The target is the BEACH-type PH domain of human neurobeachin-like protein 2: EQREKLVLSAECQLVTVVAVVPGLLEVTTQNVYFYDGSTERVETEEGIGYDFRRPLAQLREVHLRRFNLRRSALELFFIDQANYFLNFPCKVGTTPVSSPSQTPRPQPGPIPPHTQVRNQVYSWLL

The starting design is a 75-residue minibinder: QSPEEILRLFFQQPGINEDESADAFYERAYRIARAAREVLRRDGERFARFAAVHGESLERILRFLERWRRRKAAQ

The two are predicted to dock like this:
């Protein structure tokens, strides 16, 4: 009997073409969750607010991205072409001073996508 | 490339490749930001919500990148 265990919990922003939504990312052994933390939730085509849950097994790719030129974002791609852009602005490490020439982050070798998310977010938050 | 794709590229900005210089990255970022501003200029009504959410950041980033380009041109 496998219990779902929390792997990562971090404040972030879900960024879309029409919104920057503060919330909480939770990655578990089975799912990726985002909880919309905005004070006024907006009706979307999929319901009220920007909450989502996606099975971890469907996570295909994780890409390190920049938001406002800061290397502080991840983009998650799932098998059905769904993608989510998450920015981690609070407690993120030192912002590059006017330049992306900061020491490049090492790209890990082939590791599971959820481990990539955890490791990257920990490097920014801790 | 569709207007929607250009706007996505602006806020998702690709990461730096291992062999890419900071100047090469800034040049790509500048071209994407310029294209995004042109999309908003041409189709402002269609993309009004994008402009409301991201427009200030777009202009701030363009001002930064224009300063960078002027410094490079003076070298």
């Amino acid at each position: 009997e496998q219990r779902e265990k929390l792997v990562l919990s971090a404040e972030c922003q879900l960024v879309t073409v029409v919104a920057v939504v503060p919330g909480l990312l939770e990655v578990t052994t089975q799912n990726v969750y985002f909880y919309d933390g905005s004070t006024e939730r907006v009706e979307t085509e999929e319901g009220i607010g920007y909450d989502f849950r996606r099975p971890l097994a469907q996570l295909r790719e994780v890409h390190l991205r920049r938001f406002n030129l800061r290397r502080s974002a991840l983009e998650l791609f799932f098998i059905d072409q769904a993608n989510y852009f998450l920015n981690f602005p609070c407690k993120v490490g030192t912002t590059p001073v006017s330049s992306p020439s900061q020491t490049p982050r090492p790209q890990p070798g082939p590791i599971p996508p959820h481990t990539q998310v955890r490791n990257q977010v920990y490097s920014w938050l801790l | 490339q569709s207007p929607e794709e250009i706007l996505r590229l602006f806020f998702q900005q690709p990461g730096i490749n291992e062999d890419e210089s900071a100047d090469a990255f800034y040049e790509r970022a500048y071209r994407i930001a310029r294209a995004a501003r042109e999309v908003l200029r041409r189709d402002g009504e269609r993309f009004a919500r994008f402009a409301a959410v991201h427009g200030e950041s777009l202009e701030r980033i363009l001002r930064f990148l224009e300063r960078w380009r002027r410094r490079k041109a003076a070298q």

The site has a largely nonpolar stretch, target V15 to V20, with F85 nearby, and a basic patch of R65, R66 and R71 beside the loop carrying N68 and L69. The binder meets it with three helices and the loop after helix 1. All structures and binding effects described here come from computational prediction, and none from a laboratory test.

The first design mutates Q to Y at position 12, in the binder's loop, where Q12 hydrogen bonds to target E75 and rests on F85. This leaves predicted affinity about as it is. Y12 lies against target R65, E75 and F85 without the hydrogen bond, so added packing may offset the lost polar contact. The start remains the best design so far.

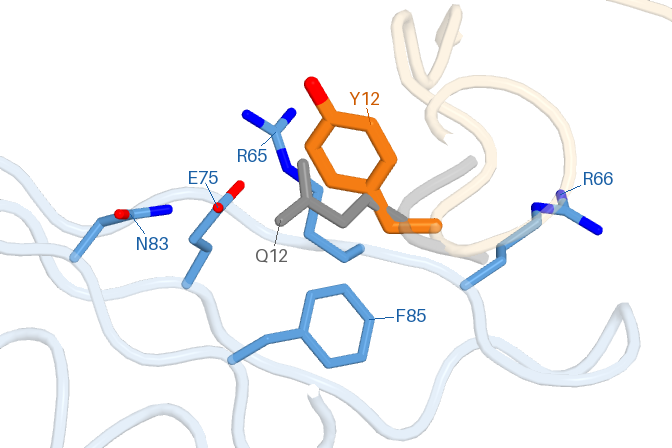
Q to Y at position 12, with the old side chain gray, the new one orange, and target R65, R66, E75, N83 and F85 blue. Throughout, dashed lines are the polar contacts of just the one model drawn; the description keeps to bonds found in a majority of the models.

The next design combines I to Q at position 16, in the loop, with A to E at position 22, in helix 2. Both old residues touch target P100, and I16 also touches target R66. The pair is expected to raise affinity slightly. Q16 hydrogen bonds to target R66 and R71, and E22 forms salt bridges with both. Polar partners probably suit these arginines, though neither mutation can be credited alone. Both are carried forward.

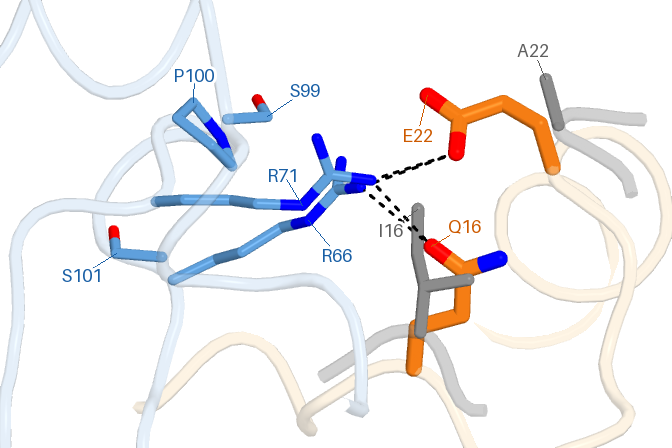
I to Q at position 16 and A to E at position 22, near target R66, R71 and P100.

In helix 1, R to T at position 8 replaces an arginine that initially pairs with target E75 but now only grazes V17 and N83. Binding is expected to stay level with the best design so far. T8 has no consistent contact, and binder Q16 loses its hydrogen bonds to the arginines. R8 seems to contribute little, but it stays.

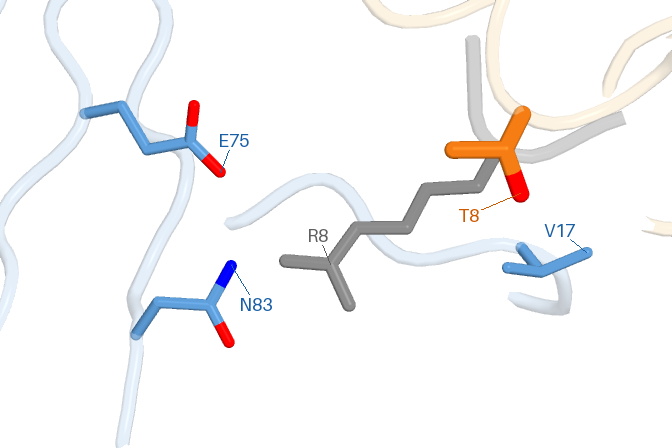
R to T at position 8, near target V17, E75 and N83.

F to Q at position 11 removes a helix 1 ring that lies on target V15, T16 and V17. The prediction places this design far below the best design so far. No reliable bound arrangement emerges, so the new contacts are unknown. A polar amide is plausibly a poor match for this mostly nonpolar surface. F11 is retained.

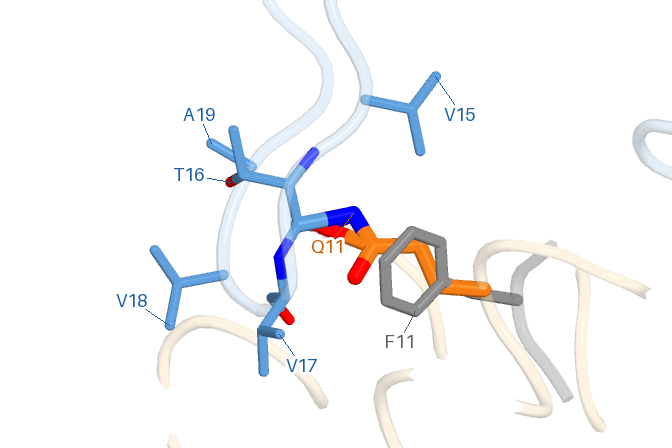
F to Q at position 11, beside target V15 through A19.

Q to V at position 13 alters a loop residue that leans on target R66, F67 and N68. Built into the best design so far, the mutation preserves predicted binding. V13 makes a backbone-to-backbone hydrogen bond with target R66, while binder E22 loses its salt bridges. A backbone bond needs no particular side chain, which may explain the tolerance. Q13 stays.

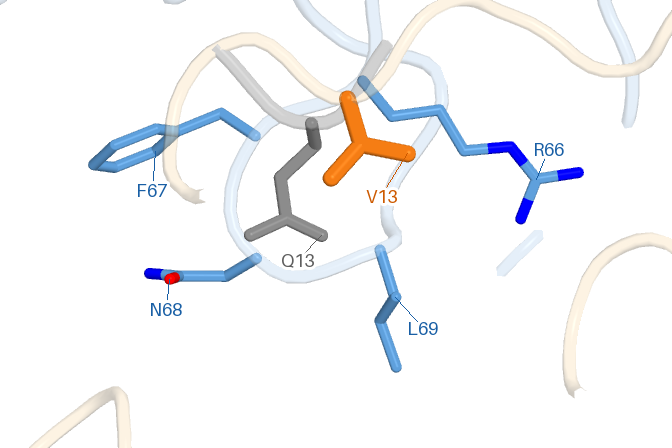
Q to V at position 13, beside target R66 through L69.

In helix 3, F to W at position 50 enlarges a ring that sits on target V17. For this design, we'd expect weaker binding than for the best design so far. The binder cannot be placed with confidence, so it is only a guess that the indole is too bulky for the space. The mutation is dropped.

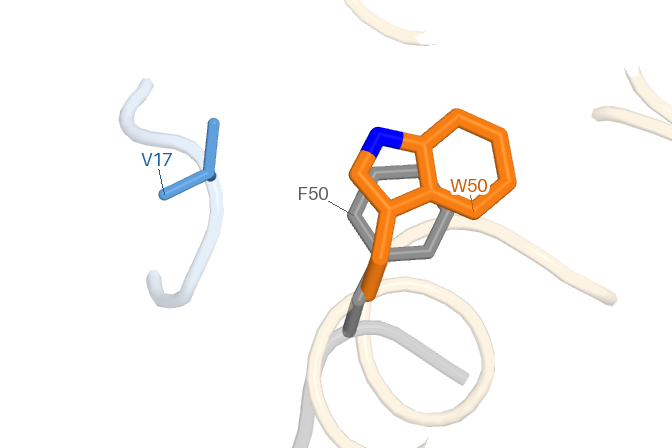
F to W at position 50, beside target V17.

Further along helix 3, I to L at position 61 moves the branch point of a side chain touching target N68 and L69. This greatly weakens predicted affinity, and there is no dependable complex to inspect. The two residues are alike in size and hydrophobicity, so shape is the likelier cause. I61 is retained.

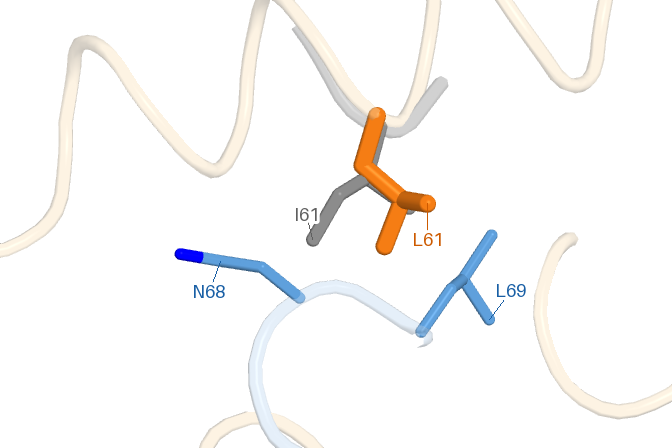
I to L at position 61, beside target N68 and L69.

Q to D at position 16 puts an acid where the binder's loop hydrogen bonds to target R66 and R71. The mutation is expected to raise affinity by a large margin. D16 forms salt bridges with both arginines and packs against R71. A negative charge probably complements this basic patch better than neutral glutamine or nonpolar isoleucine. This becomes the best design so far.

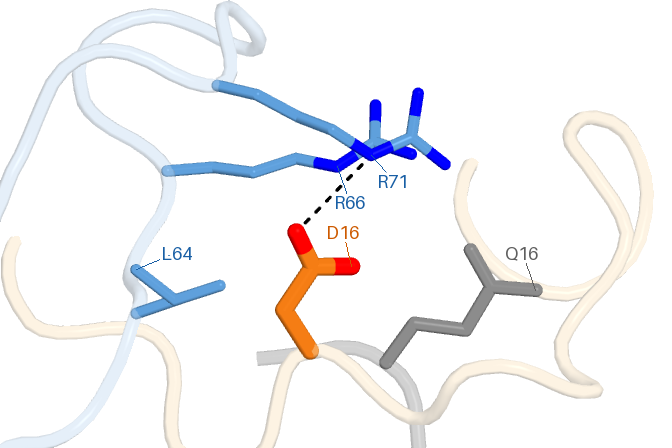
Q to D at position 16, near target L64, R66 and R71.

With D16 in place, Q to Y at position 12 replaces a glutamine that now contacts only target F85. Binding is expected to hold level. Y12 keeps that contact and adds target R65, while binder N17 gains contacts and binder E22 loses its bridge to target R71. These shifts may cancel, and Q12 stays.

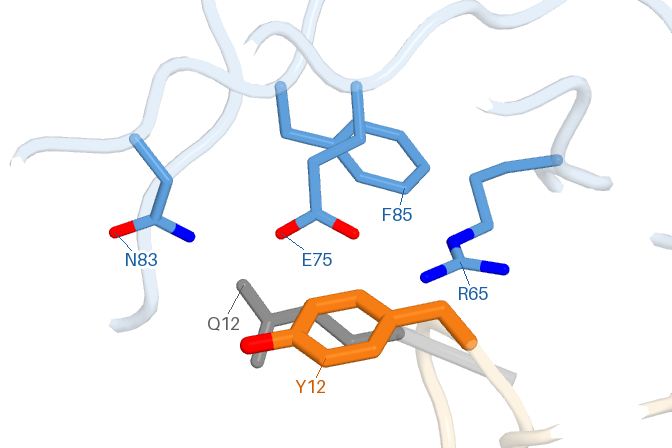
Q to Y at position 12, near target R65, E75 and F85, with the old binder overlaid on the new pose.

G to Q at position 15 adds a side chain where the binder's loop just brushes target R65. Predicted binding falls below that of the best design so far. Q15 packs against target R65 and R66 and hydrogen bonds to the R66 backbone, but binder F11 loses target F67 and binder Q12 loses target F85. The loop may need glycine's flexibility more than extra contacts. G15 is retained.

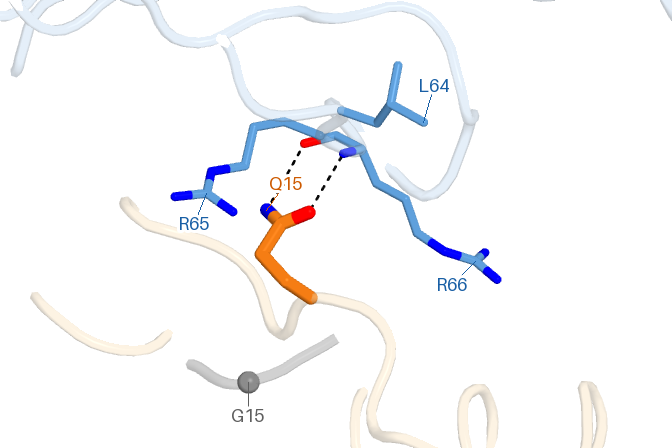
G to Q at position 15, near target L64, R65 and R66, with the old binder overlaid on the new pose.

Q to K at position 12 gives a positive charge to the residue resting on target F85. Introduced into the best design so far, it sharply loosens predicted binding, and the binder's placement becomes uncertain. Since neutral glutamine and tyrosine both fit here, repulsion from nearby target R65 is a reasonable inference. The mutation is dropped.

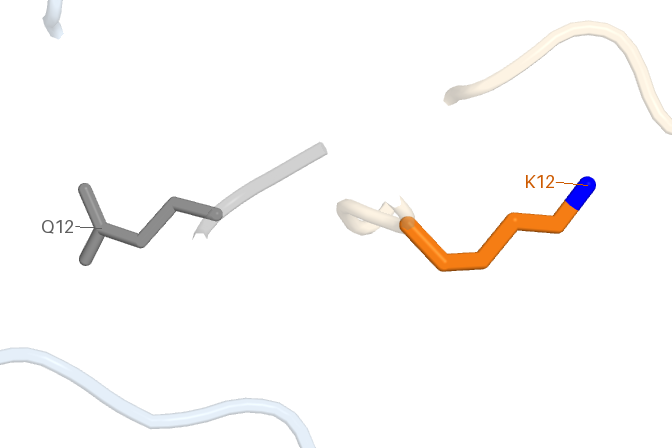
Q to K at position 12, with the old binder overlaid on the new pose and no target residue drawn.

I to N at position 61 puts a small amide in place of the isoleucine against target N68 and L69. Here we'd expect stronger binding than for the best design so far. N61 keeps only the contact with target L69, so the contacts do not explain the gain. Perhaps this partly polar loop accommodates a compact polar residue more easily than isoleucine or leucine. N61 is carried forward.

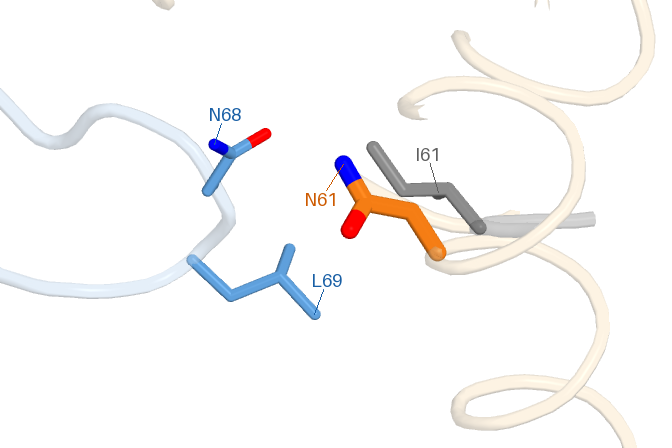
I to N at position 61, beside target N68 and L69.

V to Y at position 53 places a ring where helix 3 meets target V18 and A19. This weakens predicted affinity. Y53 touches the same two residues, while binder Q13 gains contacts and binder F11 loses target F67. The larger side chain finds no new partner and may shift how the binder sits. V53 stays.

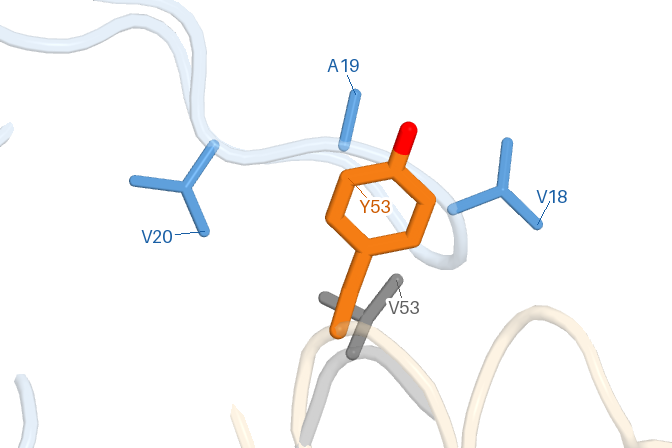
V to Y at position 53, beside target V18, A19 and V20.

In helix 2, F to V at position 25 shortens a side chain that spans target R66 and L69. The mutation is expected to lower affinity. V25 reaches only R66, and binder N61 also loses target L69. Valine is probably too short to cover that leucine, and F25 is retained.

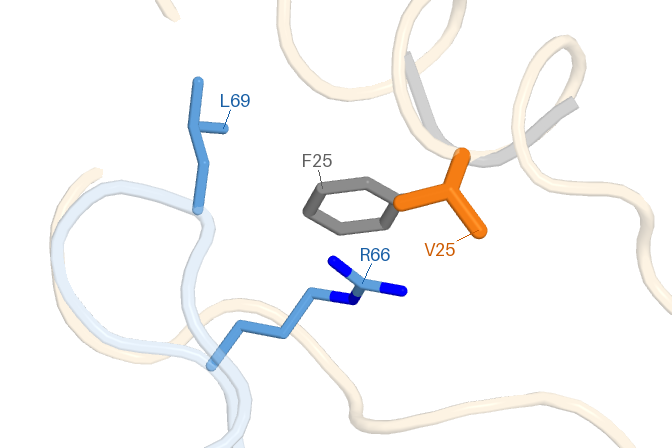
F to V at position 25, beside target R66 and L69.

F to Y at position 25 adds a hydroxyl to the same ring on target R66 and L69. Binding is expected to decrease relative to the best design so far. Y25 keeps both partners, so the contacts offer no explanation, although partly burying a hydroxyl could carry a cost. F25 again stays.

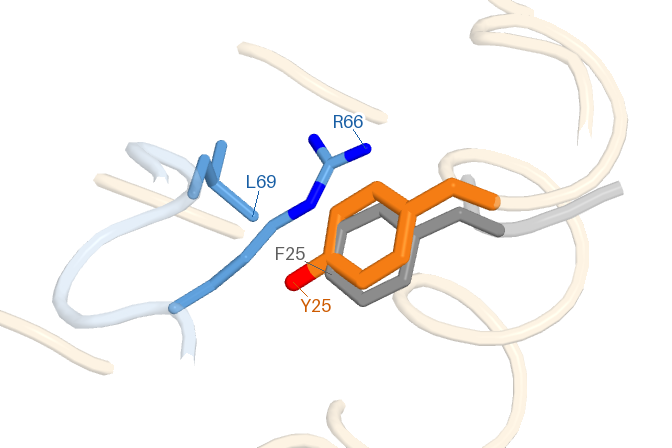
F to Y at position 25, beside target R66 and L69.

F to V at position 11 trims the residue now lying on target V15, T16, V17 and F67. The prediction ranks this design above the best design so far. V11 only skims the target, but binder R8 now meets target V17, and binder Q12 and Q13 hydrogen bond to the backbone of target V15 and R66, respectively. A smaller residue may let its neighbors settle closer while remaining nonpolar, unlike glutamine. V11 is carried forward.

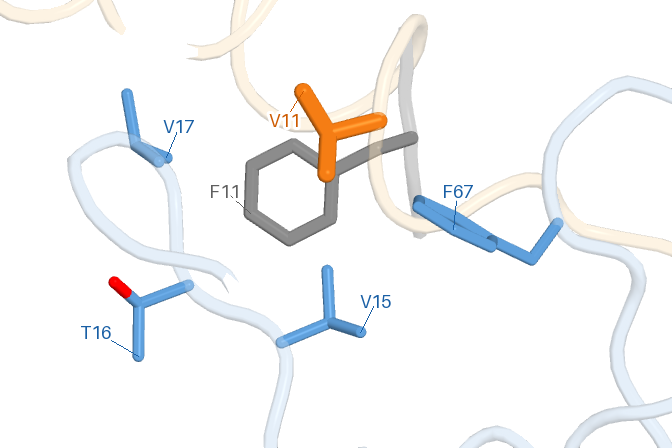
F to V at position 11, near target V15, T16, V17 and F67.

Next to V11, Q to Y at position 12 replaces a glutamine that bonds to the backbone of target V15 and rests on F85. In this setting, the mutation preserves predicted binding. Y12 makes both of the same contacts, which likely explains why it matters so little. Q12 is retained.

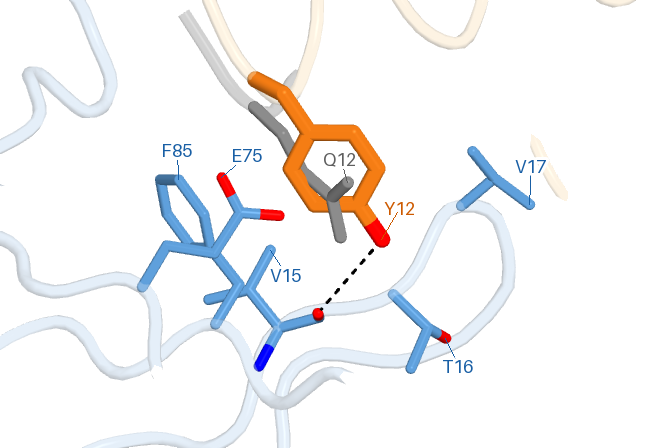
Q to Y at position 12, near target V15, T16, V17, E75 and F85.

R to V at position 49 removes a charge from helix 3 where it touches target V18. We'd expect binding on par with the best design so far. V49 still touches V18, suggesting that this contact needs only some nonpolar surface, which either side chain supplies. R49 stays.

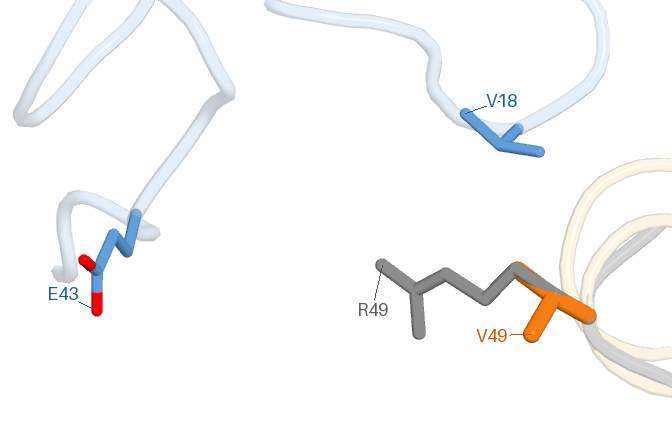
R to V at position 49, near target V18 and E43.

The best design overall carries V11, D16, E22 and N61, has a confidently modelled interface, and is predicted to bind far better than the start: QSPEEILRLFVQQPGDNEDESEDAFYERAYRIARAAREVLRRDGERFARFAAVHGESLERNLRFLERWRRRKAAQ

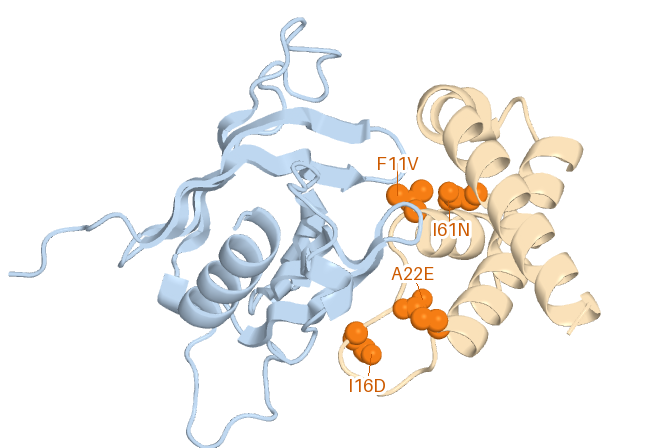
The final complex, with the target pale blue, the binder pale orange, and side chains that differ from the start as orange spheres.

The predictions favor a binder that offers acidic side chains to target R66 and R71. Aspartate at binder position 16 gives the largest predicted gain, although its salt bridges are not among the steady contacts of the final model, where E22 pairs with both arginines. The same loop does well with glycine at 15 and a neutral residue at 12, and positions 12 and 13 hydrogen bond to the target's backbone.

Nonpolar packing carries much of the rest. Binder F25, F64 and L65 cover target L69, and the small polar N61 sits among them, hydrogen bonding to target N68 in the final model. Binder F50, V53 and H54 cover target V17 to A19, and position 11 is best served by a small nonpolar residue. Positions 8, 13 and 49 tolerate the substitutions tried. The predictions disfavor lysine at 12, glutamine at 11 or 15, leucine at 61, larger side chains at 50 or 53, and either shrinking the ring at 25 or adding a hydroxyl to it.